Side-chain swaps in a minibinder against GreA

The target was the bacterial transcription elongation factor GreA.

Target sequence: MANNNDVILTQEGKTKLEEELHYLETEKREEIGERIRVAREFGDISENSEYDDAKNEQAFLESRIAEINSILANAQIVDSPKKSNKVHIGSTVTLMDLATQKERVFTIVGGAEADAANGKISNESPLGRAVLGHKKDEEISYEGPTGRTMKFKLVKVGV

Starting binder sequence: SSELEDRRRLYNIQFDAMLDRFRKTGKGGLRILEFLERVREEDEELYRELKREFKEAIRERAQ

The predicted pose of the binder on its target:
């Protein structure tokens, strides 16, 4: 049985995963399959970088499909996150980077929904762990990937 | 400029989080590829650096 932090979804989250799954199983799989077929027609597969790239992407595609199916089979569907004054999974946080004075917005999610490139930060990541449980106007810090301390002011907590 | 450096700072933070997850679990490779395409549109040099790091991580996991 999956634990609550890893497989809790809102209905909106479930719908989004189902839409992604459909796209991956139909359009994306066909696209990658065609790239592989074309790359094989043009000679030495062991020296063909397009073939290597397409095969890697195929492996990642199938891994993502399997991951989504596992999430959907094991997830507990809960109501949409409610607004809270403390950061929890489901919160949207606005952080002011104290080094640059730039504000950045992230949504804190469970690992199953992590997508750092689109601002969805896992609760298990260094940044996610640093913000959980904090309130507006608190400062947070964590050690970044290069060993630097990252410092932020939590300027807003929402959903 | 300082805005370019700030954007690279954000990209490196995002990439390192995704790469950390990929190295530990093997998950998220498709998202890394999508992210790298965004980086390429704005910063070809950074794209090449990050792609090289990702390819090395793929090789490490295959061993």
């Amino acid at each position: 049985m999956a634990n609550n932090n890893d497989v809790i979804l809102t209905q909106e989250g479930k719908t989004k995963l189902e839409e992604e799954l459909h796209y991956l199983e139909t359009e994306k799989r066909e696209e990658i399959g065609e790239r592989i077929r074309v790359a094989r027609e043009f000679g030495d597969i062991s020296e063909n970088s397009e073939y290597d790239d397409a095969k890697n992407e195929q492996a990642f595609l199938e891994s993502r499909i399997a991951e989504i199916n596992s999430i959907l089979a094991n997830a507990q569907i809960v109501d949409s996150p409610k607004k809270s004054n403390k950061v929890h999974i489901g919160s949207t946080v606005t952080l002011m980077d104290l080094a640059t004075q730039k504000e950045r917005v992230f949504t804190i999610v469970g690992g199953a929904e992590a997508d750092a490139a689109n601002g969805k930060i896992s609760n298990e990541s260094p940044l996610g762990r640093a913000v959980l449980g904090h309130k507006k106007d608190e400062e947070i810090s964590y050690e970044g990937p290069t060993g630097r301390t990252m410092k932020f002011k939590l300027v807003k907590v929402g959903v | 400029s300082s805005e370019l450096e700030d954007r690279r700072r954000l990209y490196n933070i995002q990439f390192d989080a995704m790469l950390d997850r990929f190295r530990k679990t093997g998950k998220g490779g498709l998202r890394i590829l999508e992210f790298l395409e965004r980086v390429r549109e704005e910063d070809e040099e950074l794209y090449r650096e990050l792609k090289r790091e990702f390819k090395e991580a793929i090789r490490e996991r295959a061993q």

None of these binders was made or assayed; all structures and outcomes are computed predictions.

Variant 1. With Glu3Tyr and Leu10Gln, the predicted interaction kept about the strength of the starting design, which remained the incumbent. On the binder's first helix, position 3 made no steady contact with either side chain. Gln10 hydrogen-bonded to target Arg104 where leucine had packed against it, apparently an even trade.

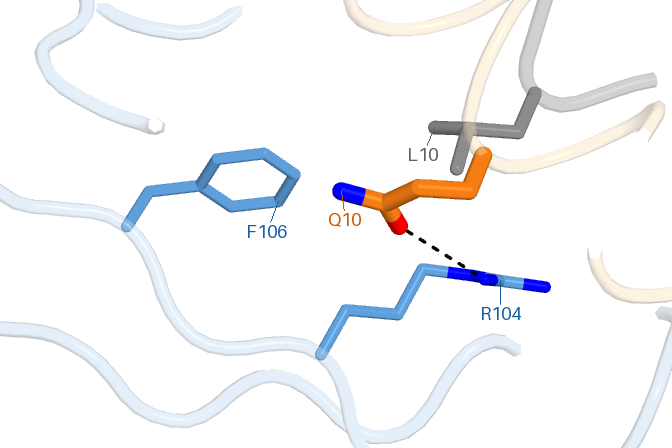
Leu10Gln beside target Arg104 and Phe106, with the old side chain gray, the new one orange and target residues blue. Only one of the repeated predictions is pictured each time, with dashes for its possible hydrogen bonds; the description keeps to bonds found in a majority of the models.

Variant 2. Leu30Phe and Arg38Glu weakened predicted binding. On the second helix, Leu30 had nestled among target Leu24, Glu57, Phe60, Leu61 and Arg64, whereas phenylalanine reached only Phe60. Glu38 lost arginine's packing on target Ala117 and its hydrogen bond to that residue's backbone. Either loss could have been responsible.

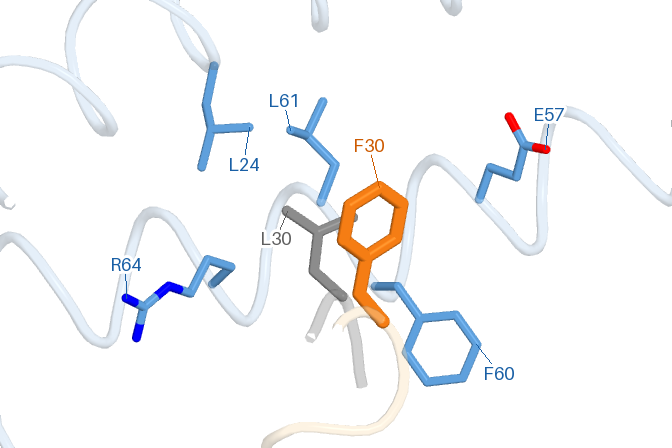
Leu30Phe with target Leu24, Glu57, Phe60, Leu61 and Arg64.

Variant 3. Next came Arg9Val and Leu30Lys, and predicted affinity worsened greatly. No reliable pose emerged, so only the old contacts offered clues. Valine could not replace the salt bridge from binder Arg9 to target Asp97, and lysine would have brought charge into leucine's partly hydrophobic site.

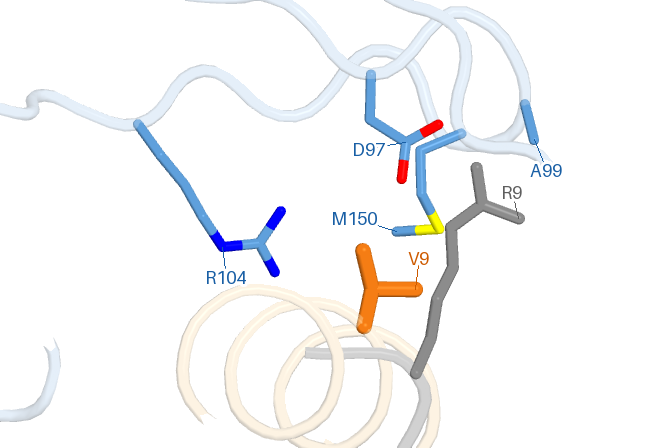
Arg9Val with target Asp97, Ala99, Arg104 and Met150.

Variant 4. The Asp6Glu and Phe35Val variant lost modelled binding strength against the incumbent. The longer Glu6 still touched target Lys102 but exchanged the salt bridge with Arg104 for a backbone hydrogen bond. The smaller Val35 lost hold of target Ala117, and binder Arg38 lost its hydrogen bond there, suggesting that the ring had supported neighboring contacts.

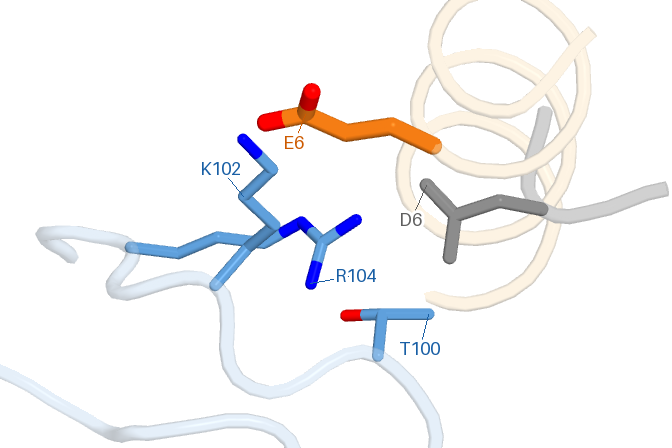
Asp6Glu with target Thr100, Lys102 and Arg104.

Variant 5. Leu10Lys and Gly29Leu sharply weakened predicted binding. The binder could not be placed with confidence. Lys10 may have been repelled by target Arg104, while leucine may have crowded the spot where Gly29, on the second helix, had just grazed target Phe60.

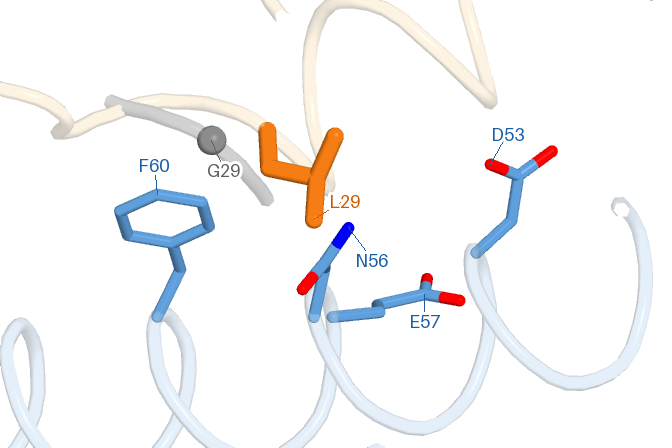
Gly29Leu with target Asp53, Asn56, Glu57 and Phe60.

Variant 6. After Asp6Tyr and Leu30Asn, computed affinity was far worse. Again the pose was uncertain. Tyrosine lacked the charge that had paired with target Arg104, and polar asparagine was probably a poor substitute for leucine against target Leu24, Phe60 and Leu61.

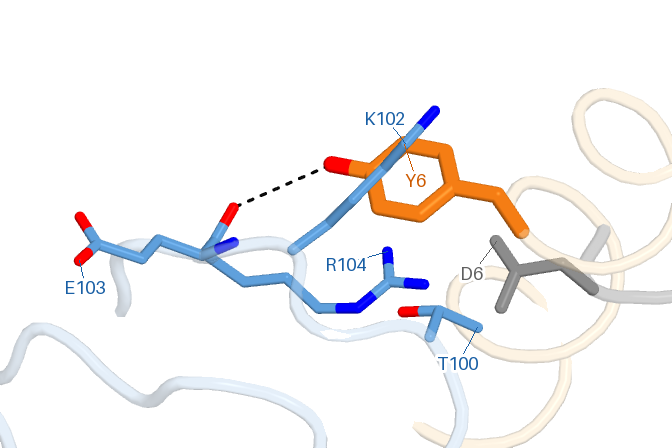
Asp6Tyr with target Thr100, Lys102, Glu103 and Arg104.

Variant 7. The Leu10Ile and Lys51Leu variant roughly matched the incumbent's predicted strength and was not adopted. Isoleucine, similar to leucine in size and character, preserved the packing against target Arg104. On the third helix, Leu51 gave up a salt bridge to target Asp53, which suggested that this pair contributed little.

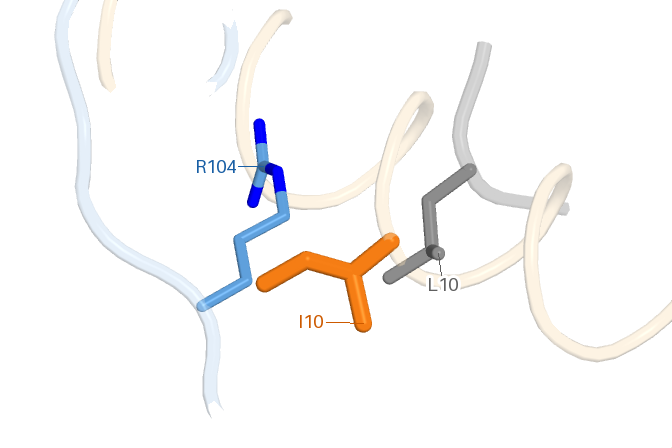
Leu10Ile beside target Arg104.

Variant 8. Phe22Tyr and Phe35Asp weakened modelled binding. Tyr22, on the first helix, still lay against target Phe60, but Asp35 only brushed target Ala117. Binder Arg31 also lost its packing on target Asp115, and binder Arg38 its hydrogen bond to Ala117, making position 35 the likelier cause.

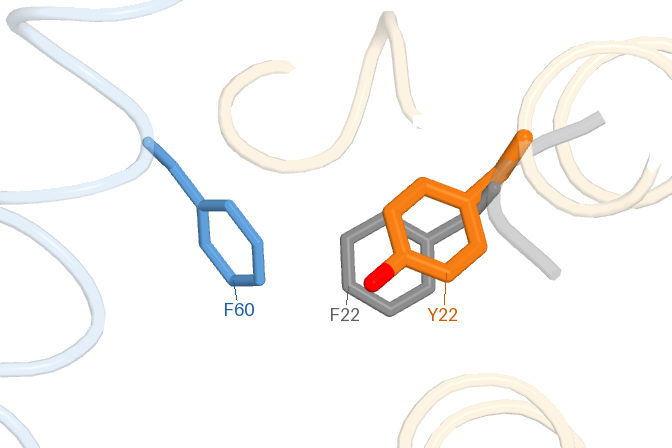
Phe22Tyr beside target Phe60.

Variant 9. Phe35Lys and Lys55Asn followed, and predicted affinity fell. Neither new side chain held a steady contact, although Lys55 had scarcely reached target Asp53 anyway. Binder Gln14 and Arg38 lost their hydrogen bonds to the backbone of target Ala116 and Ala117. Together with variants 4 and 8, this suggested that the broad ring of Phe35 helped seat the binder on that loop.

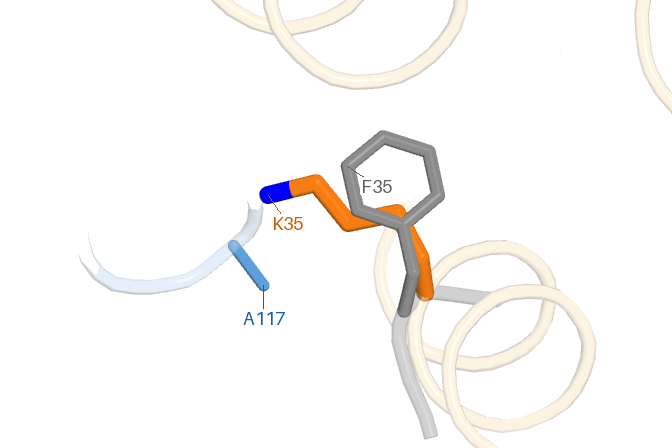
Phe35Lys beside target Ala117.

Variant 10. With Asp16Pro and Arg21Val, the computed interaction lost strength against the incumbent. Pro16 still touched target Pro145, but Val21 forfeited the salt bridge to target Glu67, and second-helix contacts with target Ala117 were lost too. Proline lacks the backbone hydrogen-bond donor that a helix uses, so it may also have distorted the first helix.

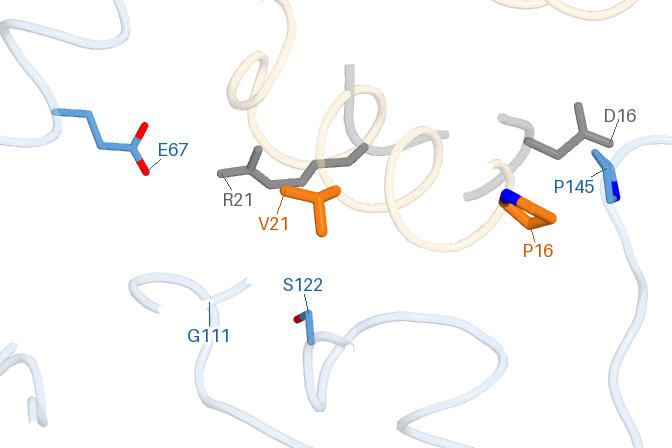
Asp16Pro and Arg21Val with target Glu67, Gly111, Ser122 and Pro145.

Variant 11. Phe54Asn and Ile58Glu strengthened predicted binding, and this variant became the incumbent. Both third-helix residues had rested on target Phe60. Asn54 let go, while Glu58 kept that contact and added a hydrogen bond to target Asn56, showing how glutamate can combine a nonpolar stem with a polar tip. Binder Asp20 and Glu49 gained salt bridges to target Arg129 and Arg148, respectively, as binder Lys51 lost its bridge to Asp53. The gain may therefore have reflected a wider resettling of the interface.

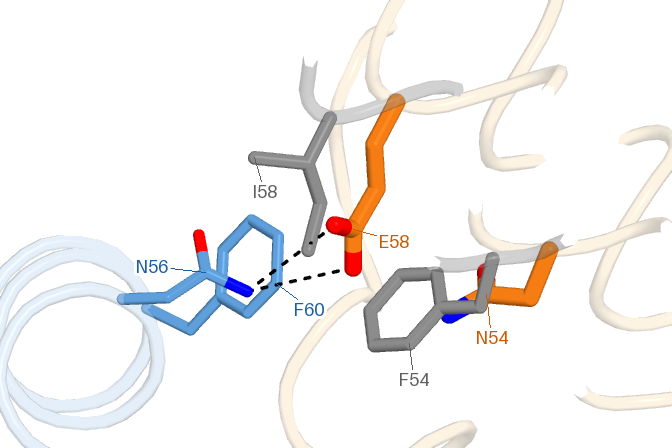
Ile58Glu and Phe54Asn with target Asn56 and Phe60.

Variant 12. With Asp20Ile and Lys27Asn, expected affinity dropped below the new incumbent's. On the first helix, Ile20 kept contact with target Pro126 but lost Pro145 and the salt bridge to Arg129. Asn27, in a binder loop, still touched target Glu67, so the missing acid seemed the better explanation.

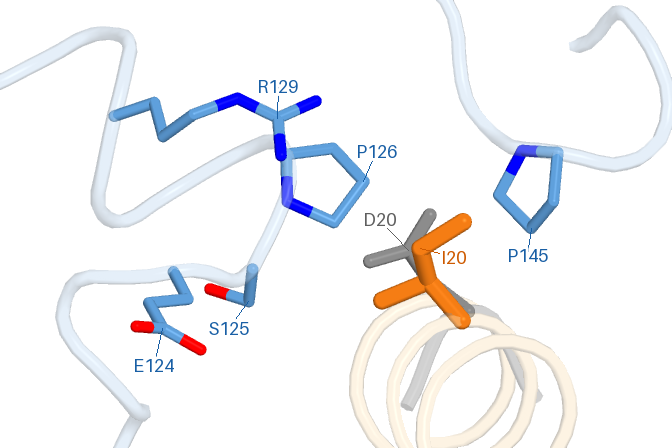
Asp20Ile with target Pro126, Arg129 and Pro145.

Variant 13. The Asp6Asn and Leu10Phe variant lost much predicted strength against the incumbent. Asn6 hydrogen-bonded to target Arg104 but could not form aspartate's salt bridge. Phe10 met target Arg104 and Phe106, as leucine had. The lost charge or added bulk may have mattered, though such modest contact changes did not fully explain so large a drop.

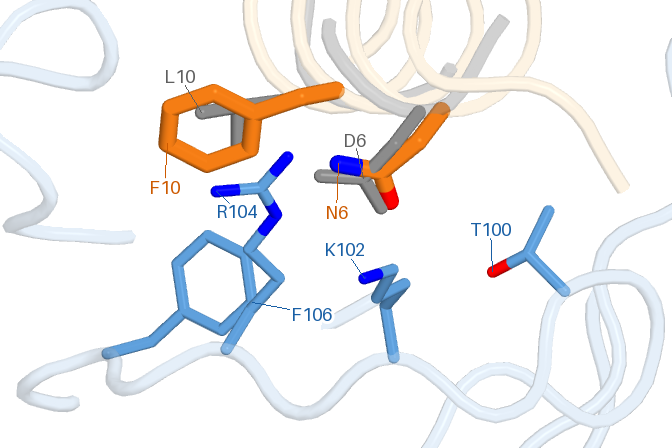
Asp6Asn and Leu10Phe with target Thr100, Lys102, Arg104 and Phe106.

Variant 14. Ile13Thr and Glu58Met greatly weakened computed binding. On the first helix, Ile13 had covered target Phe106, Met150 and Phe152. Threonine retained only Phe106, its hydroxyl probably ill suited to this hydrophobic patch. Met58 touched target Asn56 and Phe60 without the hydrogen bond, and binder Asp16 and Glu53 lost salt bridges to target Arg148. Both swaps could have contributed.

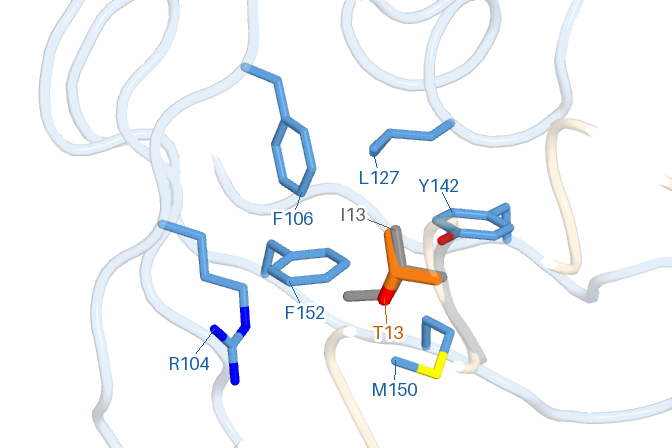
Ile13Thr with target Phe106, Met150, Phe152 and their neighbors.

Variant 15. Next came Ile13Val and Lys55Tyr; predicted affinity improved, and both swaps joined the incumbent. Val13 kept target Phe106 and Met150 but lost Phe152, while Tyr55 gave up a salt bridge to target Asp53 and found no steady partner. These losses did not explain the gain. Since valine is nearly threonine's size, however, the contrast with variant 14 was consistent with a nonpolar preference at position 13.

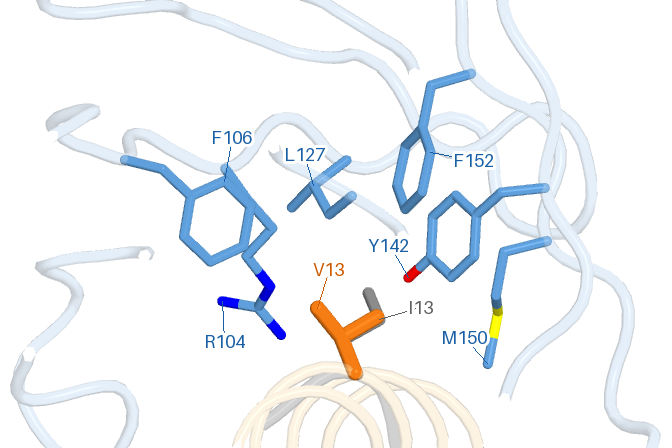
Ile13Val with target Phe106, Met150, Phe152 and their neighbors.

Variant 16. With Asn12Phe and Leu30Tyr, the modelled interaction kept about the same strength, and the incumbent stayed. Phe12 leaned on target Arg148 as asparagine had. Tyr30 retained all of leucine's partners and also reached target Lys28. A ring could evidently be accommodated here, so bulk alone was unlikely to explain variant 2.

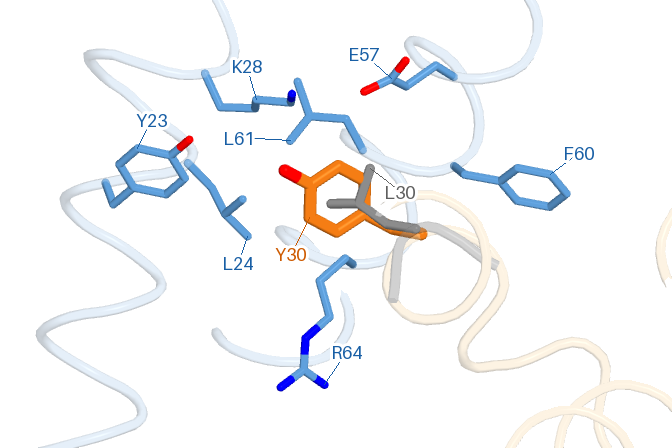
Leu30Tyr with target Leu24, Lys28, Glu57, Phe60, Leu61 and Arg64.

Variant 17. Lys27Leu and Leu33Phe left predicted binding essentially unchanged and were not kept. Leu27 maintained the contact with target Glu67. On the second helix, Phe33 stayed on target Glu57 but exchanged Phe60 for Asp53. Binder Phe22 also left Phe60, and binder Glu58 lost its hydrogen bond, suggesting that this region tolerated some rearrangement.

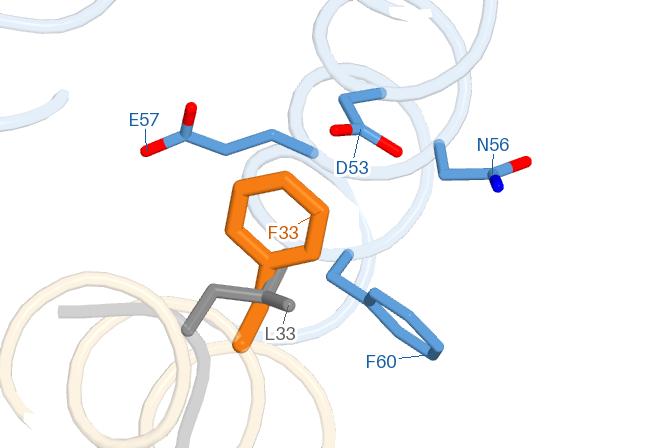
Leu33Phe with target Asp53, Asn56, Glu57 and Phe60.

The best design overall was variant 15, which carried Ile13Val, Phe54Asn, Lys55Tyr and Ile58Glu. It was predicted to bind far better than the starting design, with a confidently modelled interface.

Final binder sequence: SSELEDRRRLYNVQFDAMLDRFRKTGKGGLRILEFLERVREEDEELYRELKRENYEAERERAQ

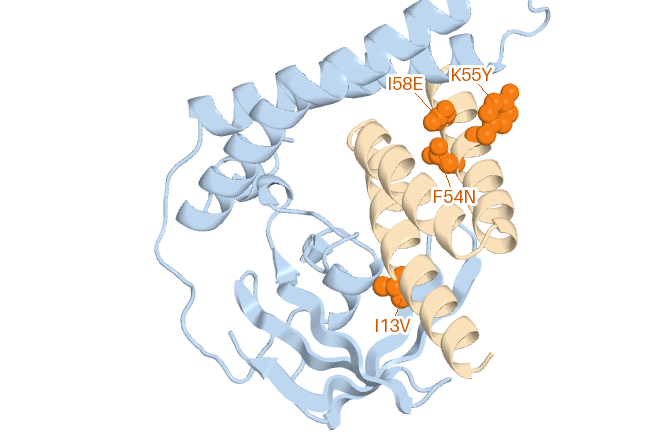
The final complex, with the target pale blue, the binder pale orange and side chains that differ from the start as orange spheres.

The predictions favored a binder that covered two hydrophobic patches and complemented the charges around them. Binder position 13 suited valine or isoleucine against target Phe106 and Met150, with leucine, isoleucine or glutamine nearby at 10. Position 30 suited leucine or tyrosine against target Leu24, Phe60 and Leu61. Binder Phe35, Gln14 and Arg38 held the target's Ala116 and Ala117 loop. The favored polar pairings were acids at binder 6 and 20 facing target Arg104 and Arg129, further acids around target Arg148, arginines at binder 9 and 21 facing target Asp97 and Glu67, and glutamate at binder 58 reaching target Asn56.

The predictions disfavored variants that removed those salt bridges, replaced binder Phe35, or introduced lysine or asparagine at 30, lysine or phenylalanine at 10, threonine at 13, proline at 16 or leucine at 29. Salt bridges to target Asp53 appeared dispensable. Because every variant carried two swaps, each of these single-position preferences remains an inference.